# Mutating a minibinder against an MCpol domain-containing protein

A phenylalanine, set among lysines at the end of a helical stretch, is the most distinctive residue of the site examined here. The target is an MCpol domain-containing protein from Pseudoalteromonas, and the binder was a helical miniprotein of 68 residues.

Target sequence: MYIVFDGDEIGKQLEKLIFSDCLEQAASYSALIAMELQQIREHLIASGCEVVFCGGDSILVKASSDFIVSPELLSKNGITWSVGVGEKPSDAALALKKAKAFGRNRVEIFGVE

Starting binder sequence: LIERVFEILRDGAKNEEELRLVERYRRMAERSEDKAGVLFDALEDMKGSLSEAKTEEVYDLSVAVLHQ

Predicted starting complex, target first:
Amino acid sequence: MYIVFDGDEIGKQLEKLIFSDCLEQAASYSALIAMELQQIREHLIASGCEVVFCGGDSILVKASSDFIVSPELLSKNGITWSVGVGEKPSDAALALKKAKAFGRNRVEIFGVE
Amino acid sequence: LIERVFEILRDGAKNEEELRLVERYRRMAERSEDKAGVLFDALEDMKGSLSEAKTEEVYDLSVAVLHQ
Repeated sequence: MYIVFDGDEIGKQLEKLIFSDCLEQAASYSALIAMELQQIREHLIASGCEVVFCGGDSILVKASSDFIVSPELLSKNGITWSVGVGEKPSDAALALKKAKAFGRNRVEIFGVE
Repeated sequence: LIERVFEILRDGAKNEEELRLVERYRRMAERSEDKAGVLFDALEDMKGSLSEAKTEEVYDLSVAVLHQ
């Protein structure tokens, strides 16, 4: 199965800091996002997932069918993540769209619910 | 399909600012080759202004537009 993580409102927060001329804070926020994404990546690799891509504020992995997304990955240090799960990459992407539509900071599984 | 999405979004808009946002997305959808992408973005921006039933209806319509 495929799992995609996407950072909630990352670009919006960076834009807000830039319009306030808060470049040091924007750089710190960007570094925090990169660190959180790397921690997610490391956790997924340690759980046996295969990384398809990882960059910016998103990661897509291939996982075994019995892998379960730990809720602890979805919120840390004021950053939240939306997650889509599906048998195909396209199914995971549609589930991610649903997660964002229904409030963000949640896991949606394609074909369930 | 697209027209029904914007009917629902307009009916859900709570103030004039949200009505302007919905109209902006409608114009973007007219111009875009990725119409479903515009609909998903509009739905995400209108979160909290729709009931769950209407949110699901818009999501399903947007998926249908994607598969045309």

All structures and effects on binding described here came from computational prediction rather than laboratory measurement.

In the starting model, the binder's third helix placed F40 against target L94 and K97, and L43 against target A101. Its E44 lay along target K100 and formed a salt bridge with R104, while its K47 touched target G103, close to the like charge of R104. From the fourth helix, T55 met target A101 and the phenylalanine, F102. Binder Y59 lay against target K97 and K98 and hydrogen-bonded to the backbone of L94.

A script chose the mutations, all in the binder, and applied each set to the running best.

## Trial 1: F40H/K47E/H67I

Once F40H/K47E/H67I was in the sequence, predicted affinity was far lower. The variant could not be placed reliably on the target. Glutamate at 47 might have suited target R104, and H67 had only grazed target L94, but histidine put a polar ring into the contact F40 had made with L94 and K97. The three effects could not be separated here.

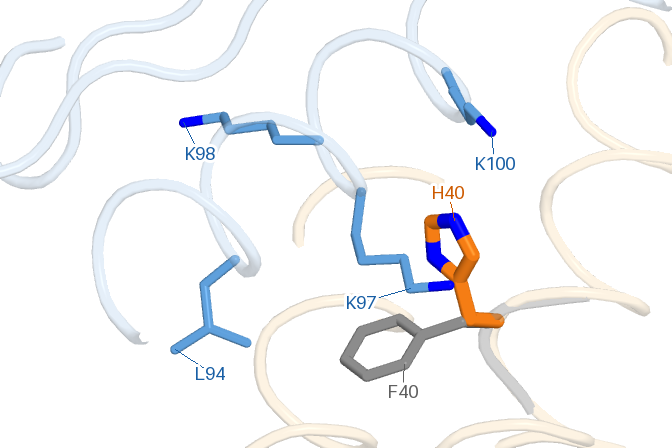
F40H, laid onto the earlier design's pose, with the old side chain gray, the new one orange and target L94, K97, K98 and K100 blue. Each close-up shows one of several predicted models, with close polar atoms joined by dashes; the text follows the consensus of the predictions, so the two can differ.

## Trial 2: F40L/E44R/E52S

Under F40L/E44R/E52S, computed affinity moved sharply downward. No dependable binding arrangement emerged. Leucine offered less surface than phenylalanine, and arginine at 44 replaced the salt-bridge partner of target R104 with a like charge. Either seemed a likelier cause than losing E52, which had only brushed target F102.

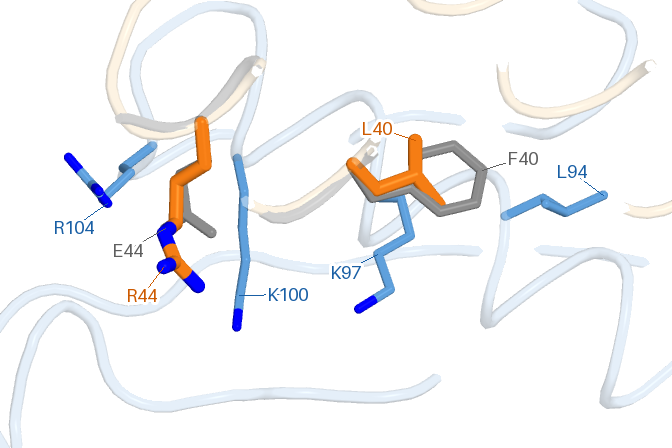
E44R and F40L, laid onto the earlier design's pose, with target L94, K97, K100 and R104.

## Trial 3: F40H

Upon F40H alone, the complex was predicted to form far less readily. This mutation was enough to leave the binder's position uncertain. Target L94 and the hydrocarbon stem of K97 present a greasy surface, which the smaller, more polar histidine ring probably covered poorly.

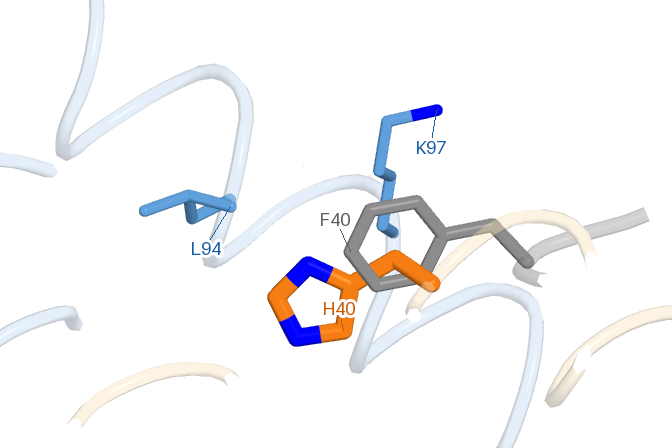
F40H beside target L94 and K97.

## Trial 4: L66F

Following L66F, predicted binding was greatly enhanced. Leucine, near the end of the fourth helix, had scarcely reached target L94, whereas phenylalanine rested against both L94 and S90. The larger ring presumably buried more of the hydrophobic patch already served by binder F40. This variant became the running best.

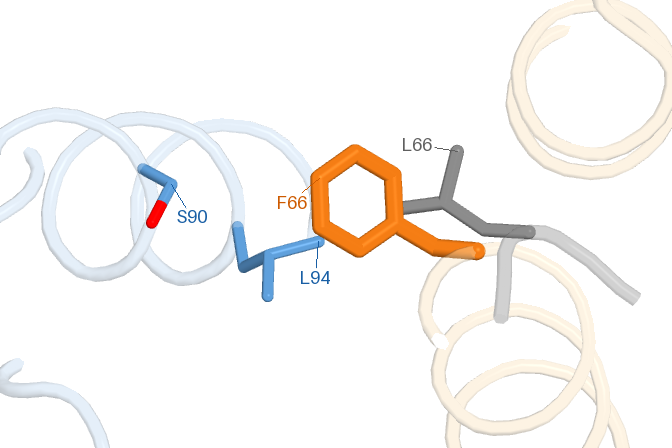
L66F beside target S90 and L94.

## Trial 5: L43I/E52D/T55E

For L43I/E52D/T55E, the computed change in binding was a large decrease. In the running best, L43 covered target A101, while E52 and T55 touched target F102. The variant had no trustworthy placement. Branching close to the backbone at 43 may have spoiled the fit over the small alanine, though the changes around F102 could also have been responsible.

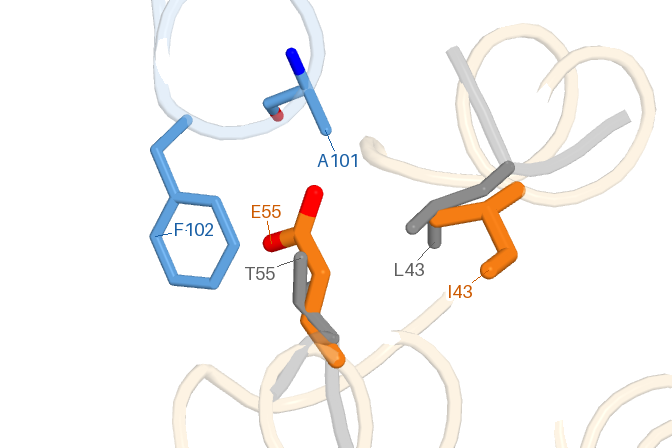
T55E and L43I with target A101 and F102.

## Trial 6: E52R/Y59W

Once E52R/Y59W was introduced, expected affinity was much lower. The model settled on no clear complex. Tryptophan is bulkier than tyrosine and lacks the hydroxyl that probably bonded to the target's L94 backbone. Arginine at 52, beside target F102, also brought positive charge toward a lysine-rich surface.

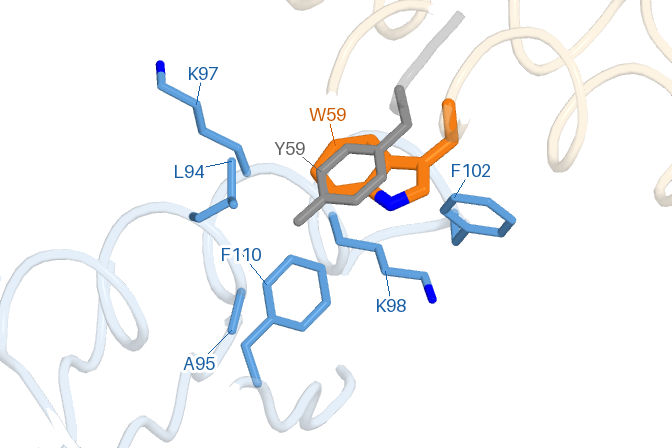
Y59W among target L94, A95, K97, K98, F102 and F110.

## Trial 7: F40E/K47Y

Under F40E/K47Y, the binder's modelled affinity fell steeply. Its position on the target was again unresolved. Tyrosine removed a positive charge near target R104 but added bulk beside A101, which K47 now touched. Glutamate at 40 put a charge against target L94, a plausible liability given the result with histidine.

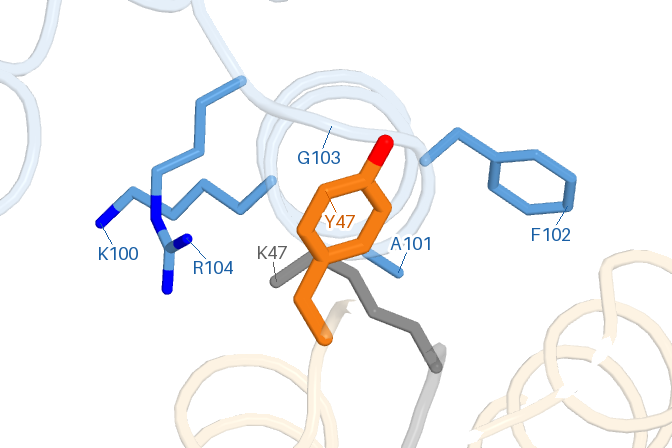
K47Y with target K100, A101, F102, G103 and R104.

## Trial 8: E44Y/D45E

Upon E44Y/D45E, the modelled complex formed less readily. Tyrosine lay against target K97, K100 and A101 but gave up the salt bridge with R104. Neither residue at 45 made steady contact, which suggested that the charge pair at 44 was worth more than the new packing.

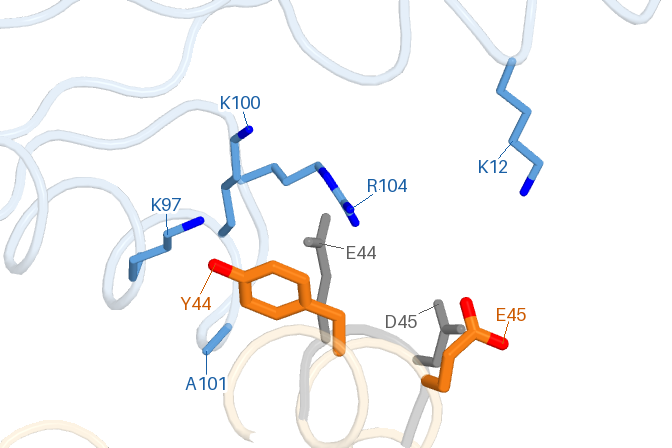
E44Y and D45E with target K12, K97, K100, A101 and R104.

## Trial 9: F40M/L43R/E44Q

Following F40M/L43R/E44Q, predicted binding was greatly reduced. No convincing complex was found. The third helix had lost its ring against target L94, gained a charged side chain over A101 and given up the acid that paired with R104. Any of these could have contributed.

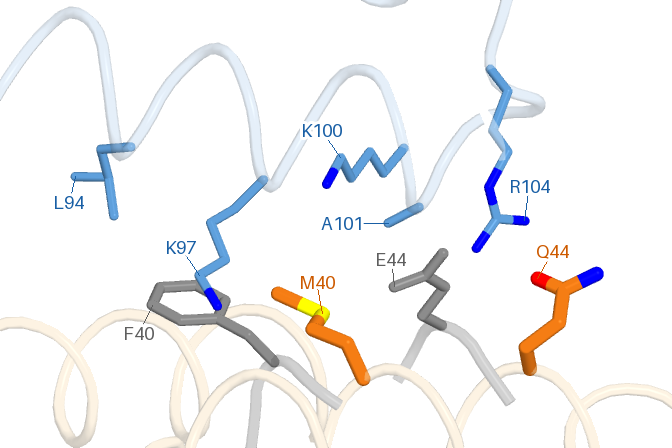
F40M and E44Q with target L94, K97, K100, A101 and R104.

## Trial 10: K47S/Y59I

For K47S/Y59I, the prediction was a large decrease in binding. Serine gained a hydrogen bond to the backbone of target A101. Isoleucine at 59 kept contact with target K98 and touched F102, but lost K97 and the hydrogen bond to the L94 backbone. Those losses were the likelier explanation, although neither mutation was tried alone.

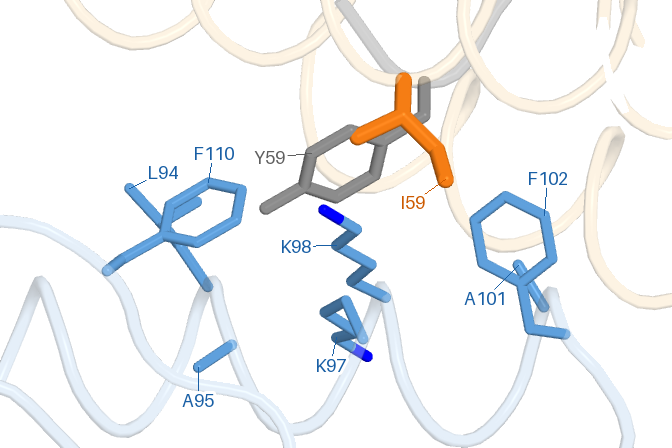
Y59I among target L94, A95, K97, K98, A101, F102 and F110.

## Trial 11: L43Q/E44D/F66I

Once L43Q/E44D/F66I was in place, computed affinity was far lower. The binder could not be positioned with confidence. Glutamine made the contact with target A101 polar, aspartate shortened the reach toward K100 and R104, and isoleucine removed the ring from S90 and L94. The cost of each remained unknown.

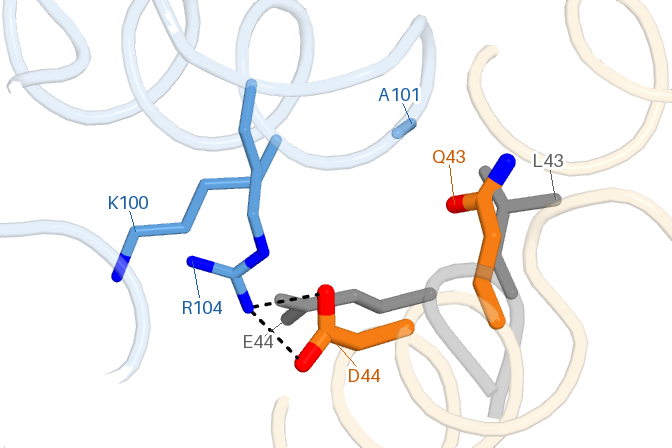
E44D and L43Q with target K100, A101 and R104.

## Trial 12: T55K/F66A

Under T55K/F66A, predicted affinity moved downward. Lysine touched target F102 as threonine had, whereas alanine lost target S90 and only skimmed L94. Elsewhere, binder K47 gained a hydrogen bond to the target's K100 backbone, while E44, E52 and Y59 lost packing against target R104, F102 and K97, respectively. Given the gain from L66F, removing the ring was the probable cause.

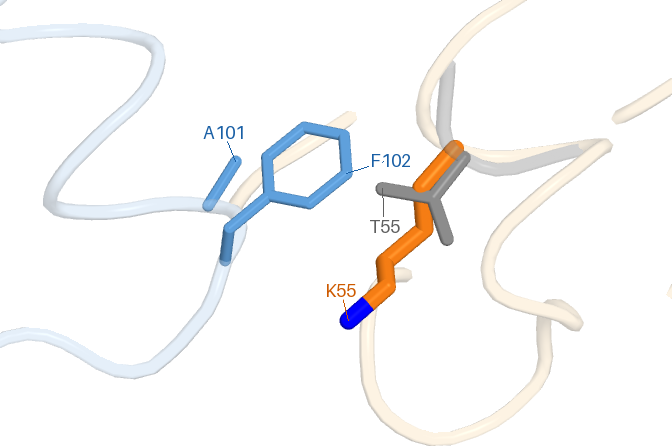
T55K beside target A101 and F102.

## Trial 13: F40Y/T55W

Upon F40Y/T55W, the complex was expected to form much less readily. Its geometry was left undetermined. Tyrosine kept the ring at 40 but added a hydroxyl near target L94 and K97, and tryptophan may have been too large beside target F102. Neither could be blamed alone.

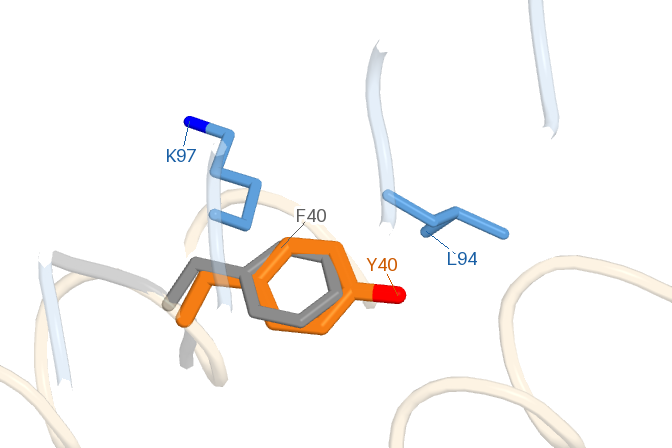
F40Y beside target L94 and K97.

## Trial 14: G37D/T55K

Following G37D/T55K, modelled binding was enhanced. Glycine had made no steady contact, but aspartate formed a salt bridge with target K97. K55 stayed against target F102. As in trial 12, binder K47 bonded to the target's K100 backbone, while E44 and E52 lost packing against target R104 and F102. The new salt bridge was an attractive explanation, though G37D was not isolated. Both mutations entered the running best.

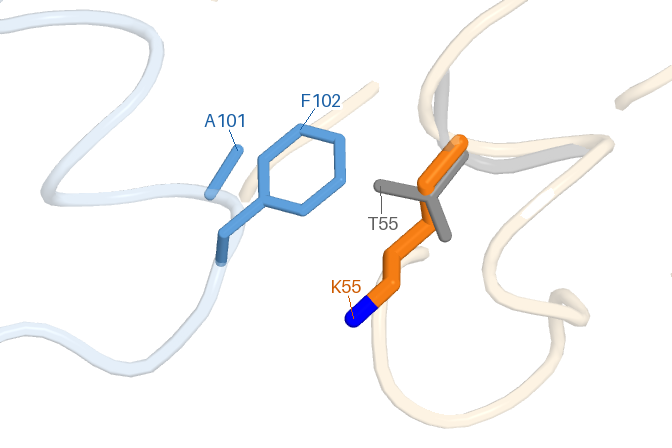
T55K with target A101 and F102.

## Trial 15: E18D/K47G/E56Q

For E18D/K47G/E56Q, the computed change in binding was an increase. Position 18, in the second helix, had no steady target contact before or after. Glycine at 47 gave up the contacts with target K100 and A101 but removed a positive charge near R104. At 56, glutamine exchanged a salt bridge with target K98 for a hydrogen bond, stayed against F102 and removed a negative charge near target E113. Relief of repulsion at either position may have outweighed the lost interactions. All three mutations were carried forward.

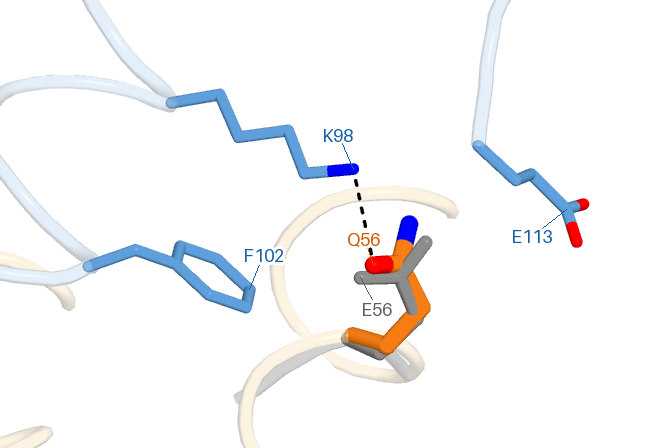
E56Q with target K98, F102 and E113.

## Trial 16: D37W

Once D37W was in the sequence, predicted affinity was lower. Tryptophan leaned on target K97 but could not pair with its charge. Binder D41 took up a salt bridge with K97 instead, and binder Y59 lost its packing against target L94. This single mutation suggested that a small acid suited position 37 better than a bulky ring.

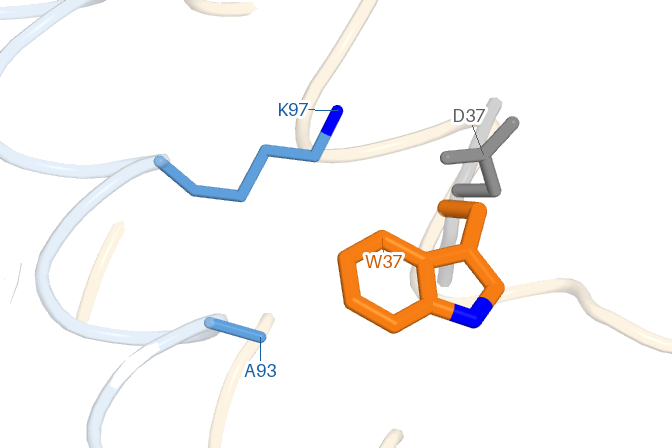
D37W beside target A93 and K97.

## Trial 17: E44D/Q56S/V63L

Under E44D/Q56S/V63L, expected affinity dropped sharply. Aspartate kept the salt bridge with target R104 but no longer lay along K100 and R104. Serine lost the hydrogen bond to target K98 and hardly reached F102. Leucine at 63 touched target L94 and F110, as valine had, while binder Y59 lost its packing on L94. Shorter side chains at 44 and 56, or crowding at 63, could each have loosened the fit.

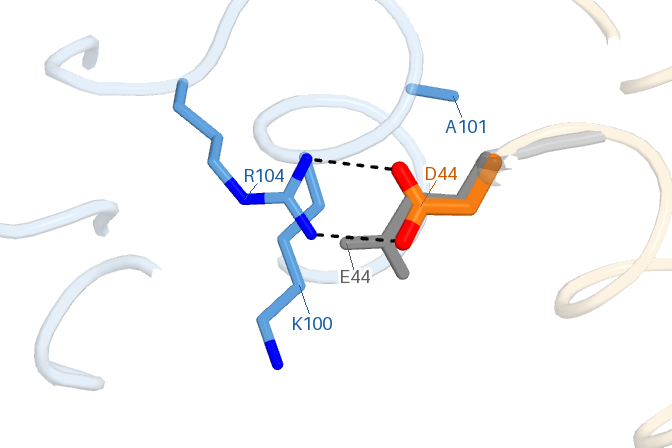
E44D with target K100, A101 and R104.

## The final design and what the target wants

The best design overall came from trial 15 and carried E18D/G37D/K47G/T55K/E56Q/L66F. It was predicted to bind far better than the starting design, with a confidently modelled interface.

Final binder sequence: LIERVFEILRDGAKNEEDLRLVERYRRMAERSEDKADVLFDALEDMGGSLSEAKKQEVYDLSVAVFHQ

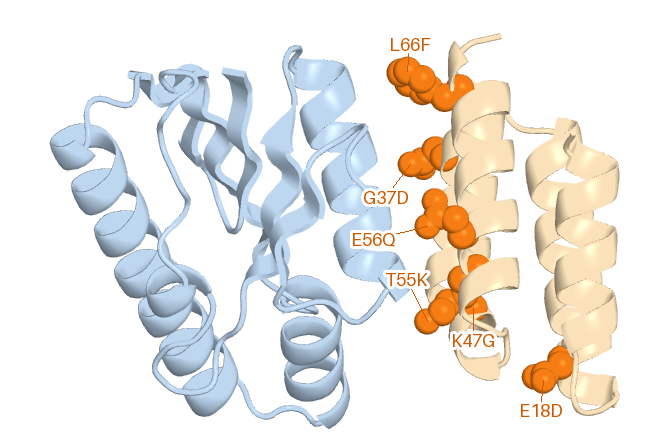
The final complex, with the target pale blue, the binder pale orange and side chains that differ from the start as orange spheres.

The predictions favored hydrophobic cover for target L94, supplied by binder F40, Y59, V63 and F66. The phenylalanines at 40 and 66 had the clearest support, since single mutations tested both. Tyrosine at 59 added a backbone hydrogen bond, and leucine at 43 covered target A101, although both were only ever replaced alongside other residues.

Around this core, the predictions favored acids facing the target's positive charges: aspartate at 37 for K97, and glutamate at 44, long enough to lie along K100 while pairing with R104. Target F102 was met by the long side chains of binder K55 and Q56, the latter also bonding to K98. Neutral residues at 47 and 56 avoided like charges near target R104 and E113, though their separate benefits were not established.

The changes to avoid, on these predictions, were polar residues at 40, smaller side chains at 66 and a bulky ring in place of the acid at 37. Every variant that altered F40, L43, E44 or Y59 also fared worse, so the predictions favored keeping those residues and adding contacts around them.